# Ranking antibody Fv variants against thioredoxin

The target is thioredoxin from Peptoclostridium acidaminophilum.

Target sequence: MSALLVEIDKDQFQAEVLEAEGYVLVDYFSDGCVPCKALMPDVEELAAKYEGKVAFRKFNTSSARRLAISQKILGLPTITLYKGGQKVEEVTKDDATRENIDAMIAKHVG

Starting Fv, numbered sequentially along each chain: VH: EVTLKESGPALVKPTQTLTLTCTFSGFSLSADDSNVGWIRQPPGKALEWLANIYWDDEKEYNPSLKNRLTISKDTSKNQVVLTMTNMDPVDTATYYCARLLYLIFGVWGQGTMVTVSS VL: DIQMTQSPSSLSASVGDRVTITCLASEDIKSLLAWYQQKPGKAPKLLIYAADVLASGVPSRFSGSGSGTDYTLTISSLQPEDFATYYCQQVFSEPLTFGGGTKVEIK

All structures and binding effects described here are computed predictions, and none has been measured.

## Light p.Glu94Asp

Light p.Glu94Asp is predicted to leave binding about the same, so the starting design remains the reference, the best design so far. Both glutamate and aspartate at this CDR-L3 position form a salt bridge with target Arg66, which suggests that the pairing tolerates a shorter side chain.

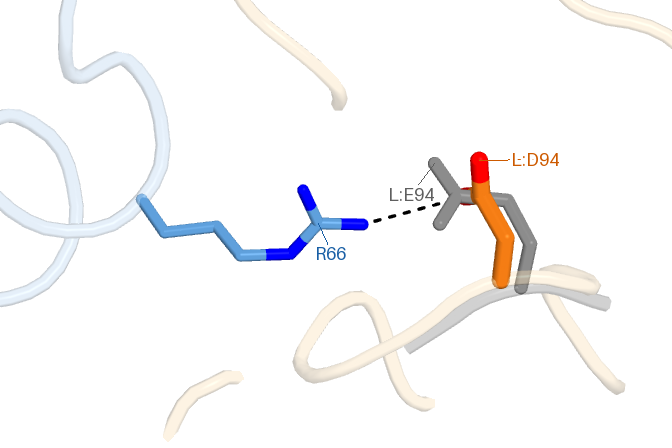
Light p.Glu94Asp beside target Arg66, with the old side chain in gray, the new one in orange and the target in blue. Only one of the repeated predictions is pictured each time, with dashes for its possible hydrogen bonds; some don't hold up in repeat predictions, and the text doesn't count them.

## Heavy p.Trp55His

Heavy p.Trp55His is predicted to boost binding and becomes the reference. In CDR-H2, tryptophan rests against target Asp31, whereas histidine only grazes target Asp31 and Ser62. A bulky indole may suit this polar patch poorly, though no firm new contact explains the gain.

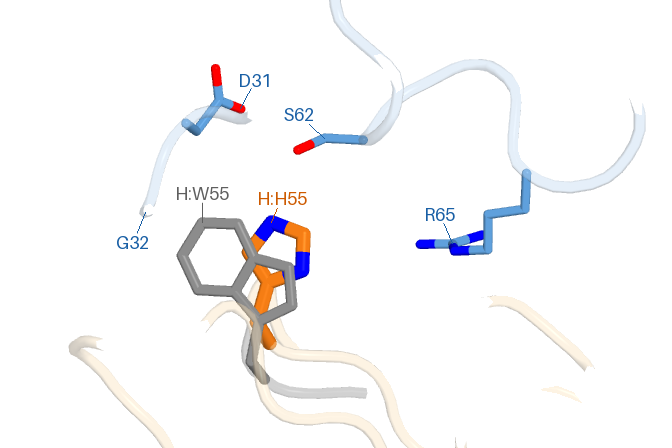
Heavy p.Trp55His with target Asp31, Gly32, Ser62 and Arg65.

## Light p.Tyr49Phe

Predicted binding hardly moves with light p.Tyr49Phe, and the reference keeps its tyrosine. Without the hydroxyl, this framework residue still lies against target Leu74 but loses target Lys72. Elsewhere, heavy Ala31 gains a backbone hydrogen bond with target Gly32, possibly offsetting the loss.

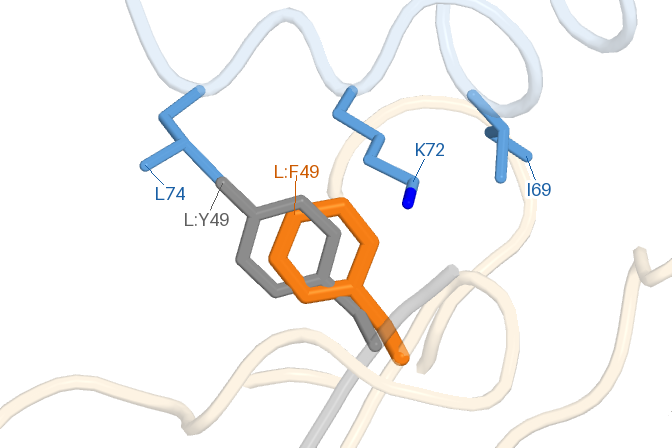
Light p.Tyr49Phe with target Ile69, Lys72 and Leu74.

## Heavy p.Tyr54Phe/p.His55Tyr

Together, heavy p.Tyr54Phe/p.His55Tyr are predicted to boost binding, and both enter the reference. Heavy Phe54 keeps tyrosine's contact with target Arg65, so that packing needs no hydroxyl. Heavy Tyr55 settles against target Ser62, which histidine only brushes, and light Tyr49 picks up target Ile73. Closer CDR-H2 packing may account for the gain, but neither edit can be credited alone.

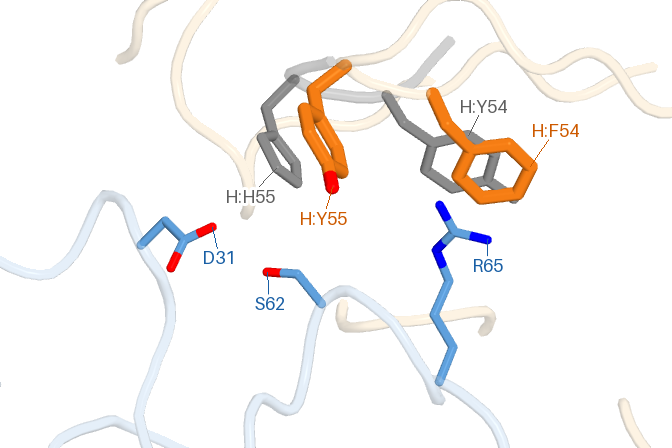
Heavy p.Tyr54Phe/p.His55Tyr with target Asp31, Ser62 and Arg65.

## Heavy p.Leu103Tyr

In CDR-H3, heavy p.Leu103Tyr is predicted to diminish binding and is not kept. Tyrosine retains leucine's contacts with target Arg65 and Arg66 and adds Ile69, while heavy Asp56 gains a salt bridge to target Arg65.

However, heavy Leu101, light Leu32 and light Tyr49 lose their packing against target Leu74, Ser70 and Ile69, respectively. The larger ring may make its own contacts at its neighbours' expense.

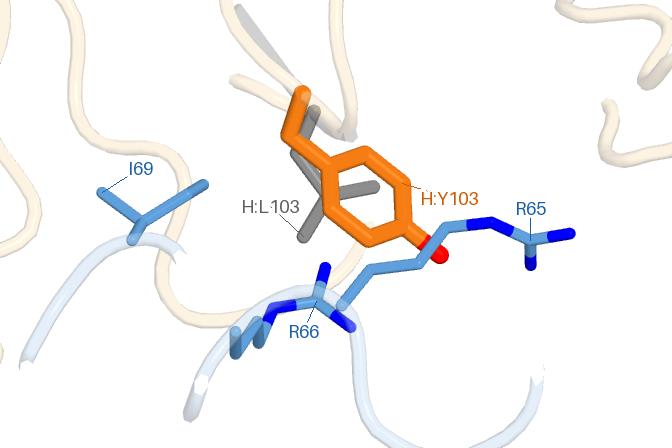
Heavy p.Leu103Tyr with target Arg65, Arg66 and Ile69.

## Heavy p.Asp32Tyr / light p.Leu32Tyr

The variant heavy p.Asp32Tyr / light p.Leu32Tyr is predicted to diminish binding, so the reference stands. In CDR-H1, aspartate's hydrogen bonds to target Ser30 and Ser62 give way to tyrosine packing against target Asp31 and Gly32. The CDR-L1 tyrosine keeps leucine's contacts with target Arg66, Ile69 and Ser70 and adds a hydrogen bond to the Arg66 backbone. Losing the serine bonds is a plausible cost, although either edit could be responsible.

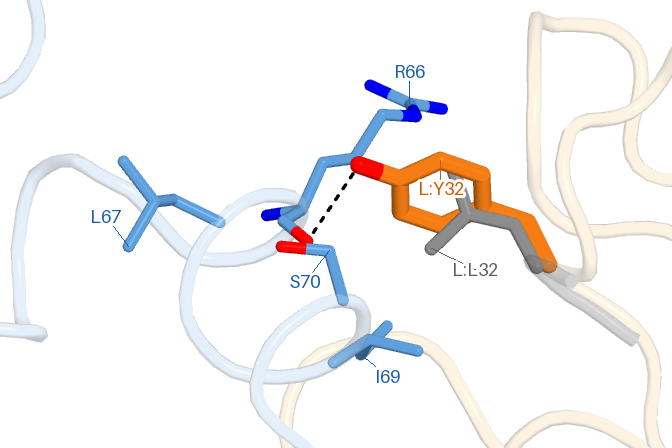
Light p.Leu32Tyr with target Arg66, Leu67, Ile69 and Ser70.

## Heavy p.Asp32Ser / light p.Phe92Tyr

Combining heavy p.Asp32Ser / light p.Phe92Tyr is predicted to diminish binding, and neither is retained. Heavy Ser32 holds the hydrogen bond to target Ser30 but drops the one to Ser62. In CDR-L3, tyrosine bonds to target Arg66 through its backbone, just as phenylalanine does. Light Tyr49 also loses contacts with target Ile69, Lys72 and Ile73, so the cost may be spread across both chains.

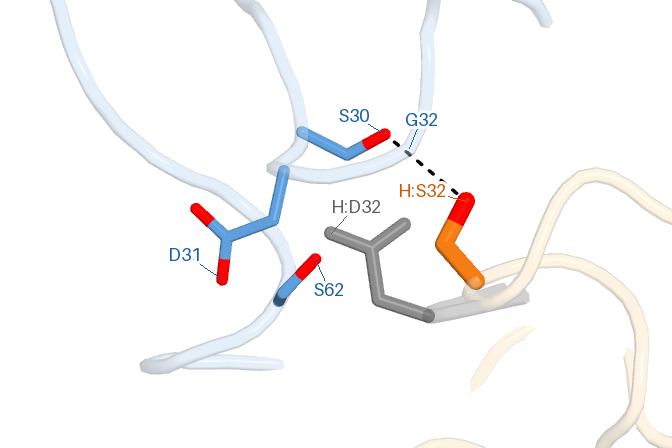
Heavy p.Asp32Ser with target Ser30, Asp31, Gly32 and Ser62.

## Heavy p.Tyr102Val / light p.Ala50Tyr

Little change in binding is predicted for heavy p.Tyr102Val / light p.Ala50Tyr, which leaves the reference in place. The CDR-H3 tyrosine spans target Thr61, Arg65, Ala68, Ile69 and Ile73, while valine reaches only Arg65 and Ile69. In CDR-L2, the new tyrosine keeps alanine's contact with target Ile69 and extends over Ser70 and Lys72, though a backbone hydrogen bond to Lys72 disappears. Added packing on one chain may compensate for its loss on the other.

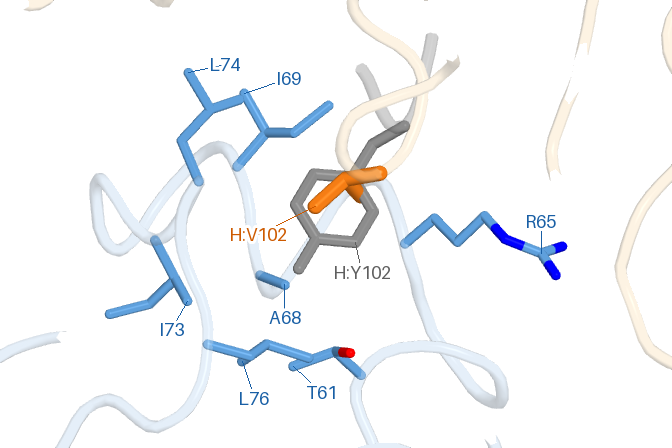
Heavy p.Tyr102Val with target Thr61, Arg65, Ala68, Ile69, Ile73, Leu74 and Leu76.

## Light p.Glu94Tyr

With light p.Glu94Tyr, predicted binding holds steady, and the edit is set aside. In this reference the glutamate only skims target Arg66, as does tyrosine. Heavy Asp33 gains hydrogen bonds to target Asp31, Gly32 and Ser62 without an evident net benefit.

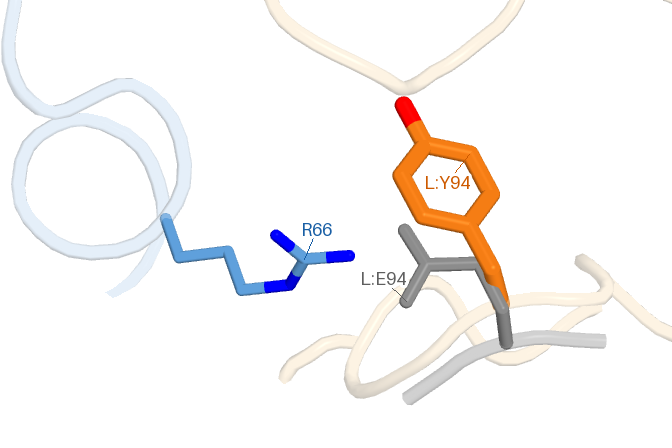
Light p.Glu94Tyr with target Arg66.

## Heavy p.Ser34Gly / light p.Phe92Ala

Heavy p.Ser34Gly / light p.Phe92Ala is predicted to boost binding slightly, making this variant the reference. Neither serine nor glycine at heavy position 34 has a lasting target contact. Light Ala92 preserves the backbone hydrogen bond to target Arg66, so the ring appears dispensable.

Meanwhile, heavy Asp32 gains a backbone-to-backbone hydrogen bond with target Gly32 and nestles against target Gly32 and Cys33. Glycine's flexibility might help CDR-H1 fit this loop, but the two edits are not tested separately.

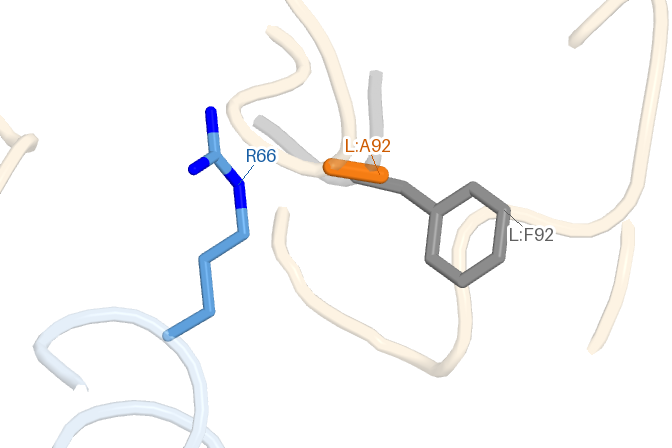
Light p.Phe92Ala with target Arg66.

## Heavy p.Leu103Tyr / light p.Val53Ser

Binding is predicted to stay level with heavy p.Leu103Tyr / light p.Val53Ser, so neither carries forward. Heavy Tyr103 covers target Arg65, Arg66 and Ile69, as leucine now does. In CDR-L2, serine trades valine's packing against target Lys72 and Leu74 for a hydrogen bond to Lys72. Since the tyrosine alone is unfavorable in an earlier reference, either the serine or the changed background may cushion it.

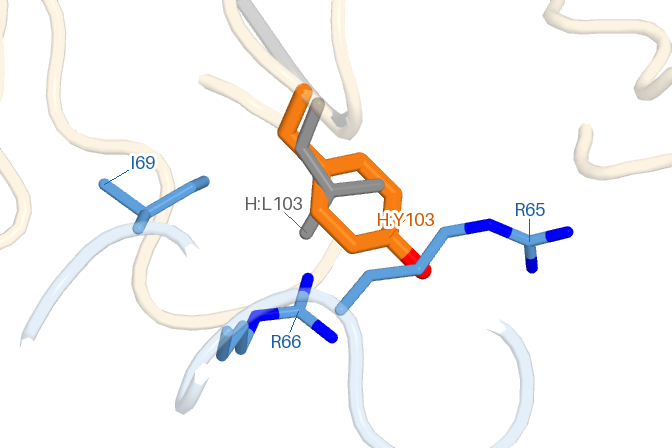
Heavy p.Leu103Tyr with target Arg65, Arg66 and Ile69.

## Light p.Ala50Trp

Light p.Ala50Trp is predicted to diminish binding sharply and is dropped. Alanine sits against target Ile69, whereas tryptophan lies on target Lys72 and Leu74 instead. Across the interface, heavy Asp32 loses its hold on target Gly32 and Cys33.

The indole probably cannot fit beside target Ile69 and shifts the whole binder. Size alone seems an incomplete explanation, because tyrosine here keeps that contact and is tolerated alongside heavy p.Tyr102Val.

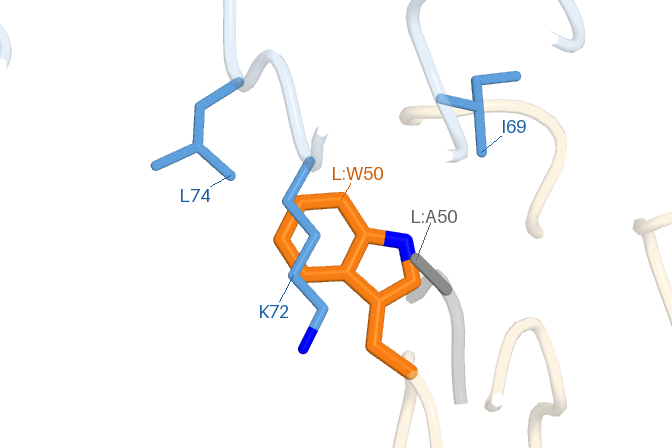
Light p.Ala50Trp with target Ile69, Lys72 and Leu74.

## Light p.Glu94Asn

The prediction for light p.Glu94Asn is essentially unchanged binding, and glutamate stays. Asparagine turns a marginal contact with target Arg66 into a hydrogen bond, while some packing elsewhere against target Ile69 and Leu74 is lost. With aspartate, tyrosine and asparagine all comparable to glutamate, this position seems not to need a charge.

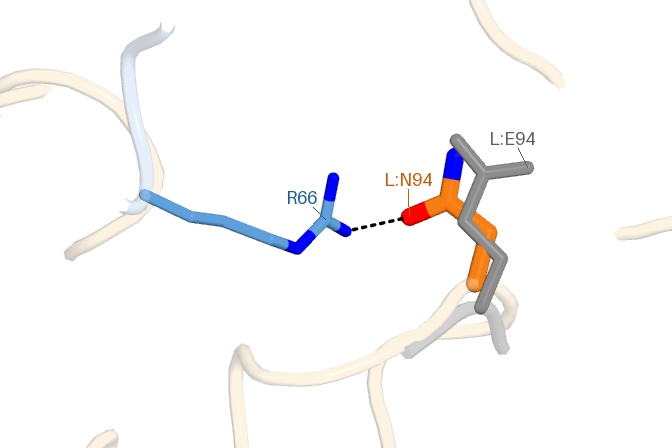
Light p.Glu94Asn with target Arg66.

## Heavy p.Asp32Leu / light p.Ser93Gln

The pair heavy p.Asp32Leu / light p.Ser93Gln is predicted to diminish binding greatly and is not adopted. Heavy Leu32 touches target Cys33 and Pro35 but lacks aspartate's backbone bond to target Gly32. Light position 93, in CDR-L3, only brushes target Arg66 with either side chain. Heavy Asp56 also ends up near target Asp31, bringing like charges together. These changes hint at a disturbed heavy-chain fit, without isolating either edit.

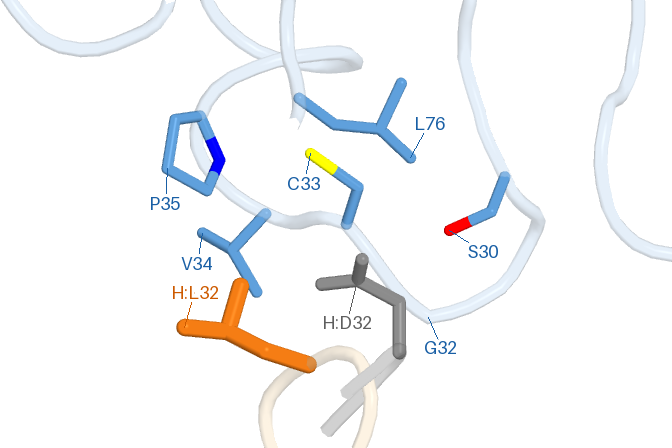
Heavy p.Asp32Leu with target Ser30, Gly32, Cys33, Val34, Pro35 and Leu76.

## Heavy p.Phe54Gln / light p.Val53Gln

Heavy p.Phe54Gln / light p.Val53Gln is predicted to diminish binding, leaving the reference as it is. Heavy Gln54 keeps contact with target Arg65 and adds a hydrogen bond to it. Light Gln53 retains target Lys72 but loses Leu74, and heavy Asp32 gives up target Gly32 and Cys33. Flexible polar side chains are costly to immobilize and strip of water, which the new bond may not repay.

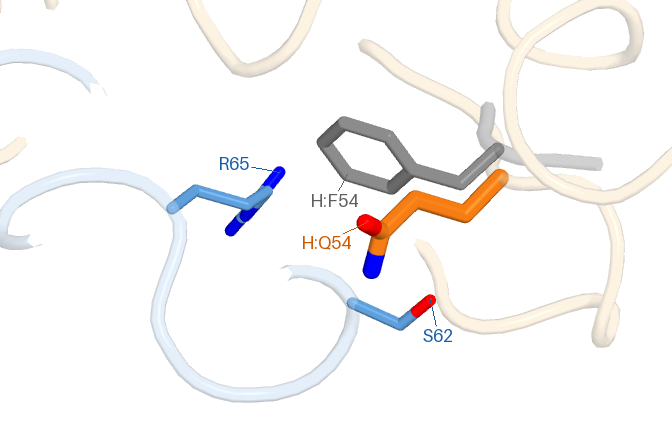
Heavy p.Phe54Gln with target Ser62 and Arg65.

## Heavy p.Asp32Ile / light p.Val91Glu

Introducing heavy p.Asp32Ile / light p.Val91Glu is predicted to diminish binding severely, and both are discarded. Where aspartate engages target Gly32 and Cys33, isoleucine finds no stable partner. Light Glu91, in CDR-L3, keeps valine's backbone hydrogen bond to target Arg66 but forms no salt bridge. The lost loop contact and an unpaired charge could both contribute.

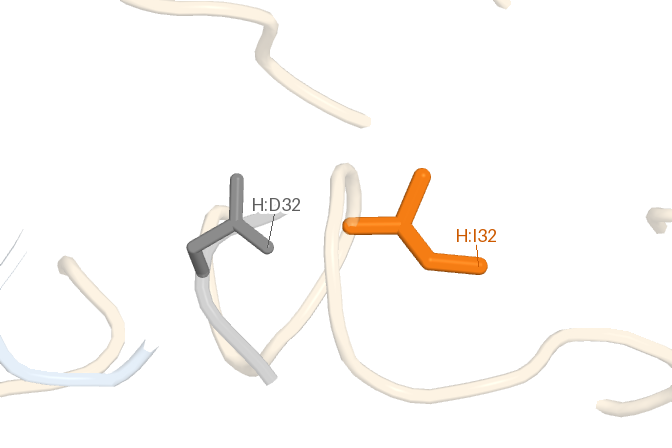
Heavy p.Asp32Ile, with the old binder overlaid on the new pose and no target residue near enough to draw.

## Light p.Ala50Ile/p.Val91Glu

Light p.Ala50Ile/p.Val91Glu is predicted to diminish binding by a wide margin, so the reference holds. Like tryptophan, light Ile50 exchanges target Ile69 for Lys72 and Leu74. Light Glu91 keeps the backbone bond to target Arg66 but now lies against target Ile69, a poor chemical partner for an acid. Heavy Tyr102 also loses its packing against target Thr61 and Arg65, suggesting that the pair disrupts the fit along the target helix.

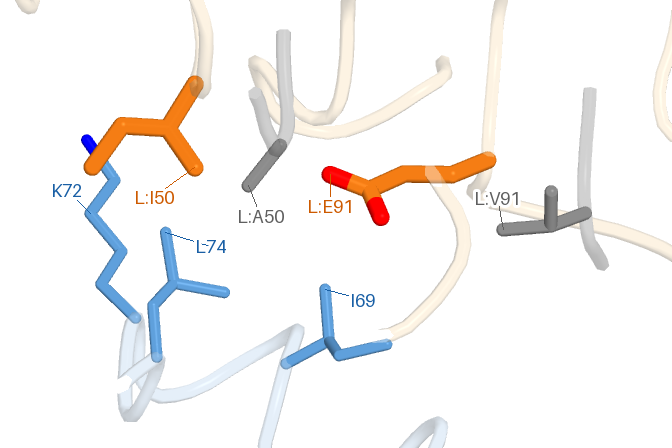
Light p.Ala50Ile/p.Val91Glu with target Ile69, Lys72 and Leu74.

## Heavy p.Ala31Gln

No appreciable effect on binding is predicted for heavy p.Ala31Gln, and alanine remains. Either side chain at this CDR-H1 position makes only glancing contact with target Gly32, consistent with a tolerant site at the rim.

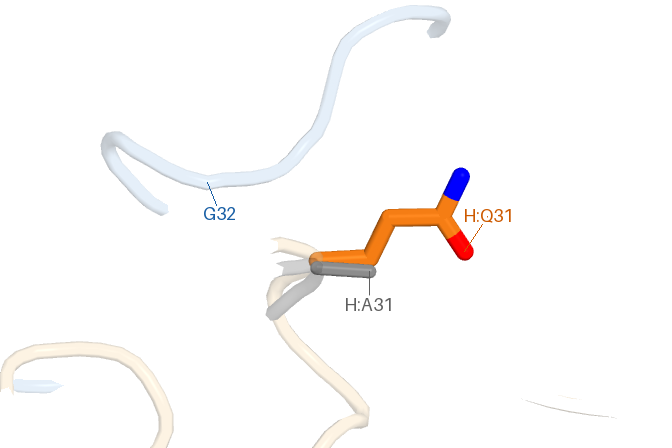
Heavy p.Ala31Gln with target Gly32.

## Light p.Asp52Tyr/p.Ser93Tyr

Light p.Asp52Tyr/p.Ser93Tyr is predicted to diminish binding steeply and is not kept. Replacing the CDR-L2 aspartate removes its salt bridge with target Lys72, and tyrosine offers no steady contact in return. Light Tyr93, like serine, scarcely reaches target Arg66. The missing charge pair is the likelier cause, although both variants that enlarge light Ser93 fare badly.

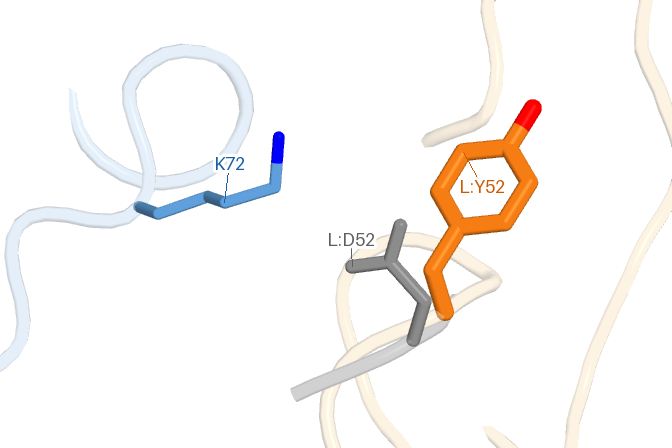
Light p.Asp52Tyr with target Lys72.

## Heavy p.Ser34Gly/p.Tyr54Phe/p.Trp55Tyr / light p.Phe92Ala

The last reference ranks best overall, and its four edits together are predicted to boost binding greatly over the starting design.

Final Fv: VH: EVTLKESGPALVKPTQTLTLTCTFSGFSLSADDGNVGWIRQPPGKALEWLANIFYDDEKEYNPSLKNRLTISKDTSKNQVVLTMTNMDPVDTATYYCARLLYLIFGVWGQGTMVTVSS VL: DIQMTQSPSSLSASVGDRVTITCLASEDIKSLLAWYQQKPGKAPKLLIYAADVLASGVPSRFSGSGSGTDYTLTISSLQPEDFATYYCQQVASEPLTFGGGTKVEIK

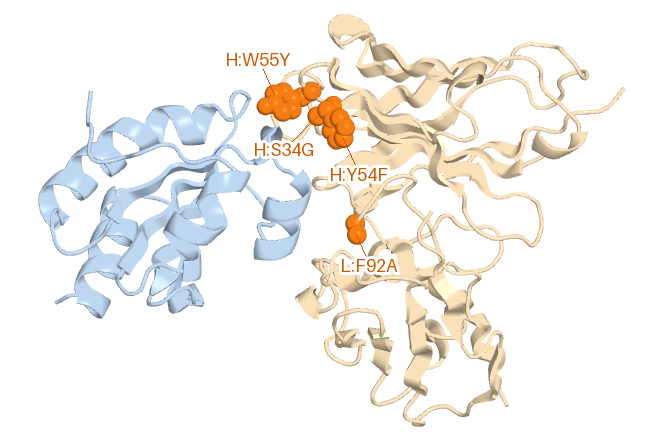
The whole final complex, with the target in pale blue, the binder in pale orange and side chains that differ from the start as orange spheres.

## What this target wants from a binder

The predictions favor close hydrophobic packing around target Ile69 and Leu74, supplied by heavy Leu101, Tyr102, Leu103 and Ile104 and light Leu32, Tyr49, Ala50 and Val53. Alanine is the safest choice at light position 50, with tyrosine tolerated when paired with a smaller heavy residue 102.

Around that patch, the favored design meets target Arg65 with an acid and an aromatic ring, heavy Glu58 and Phe54, and target Lys72 with another acid, light Asp52. Target Arg66 is held by the backbone of light residues 91 and 92. Alanine suffices at light position 92, and light position 94 accepts varied side chains.

Near target Gly32 and Ser62, the predictions favor heavy Asp32 and Tyr55, with glycine at heavy position 34. Every variant replacing heavy Asp32 ranks lower, though each carries a second edit.

The clearest thing to avoid is tryptophan at light position 50. Paired edits also argue against isoleucine there, glutamate at light position 91, loss of light Asp52 and bulk at light position 93. Across the series, preserving the existing fit tends to serve predicted binding better than adding a hydrogen bond at its expense.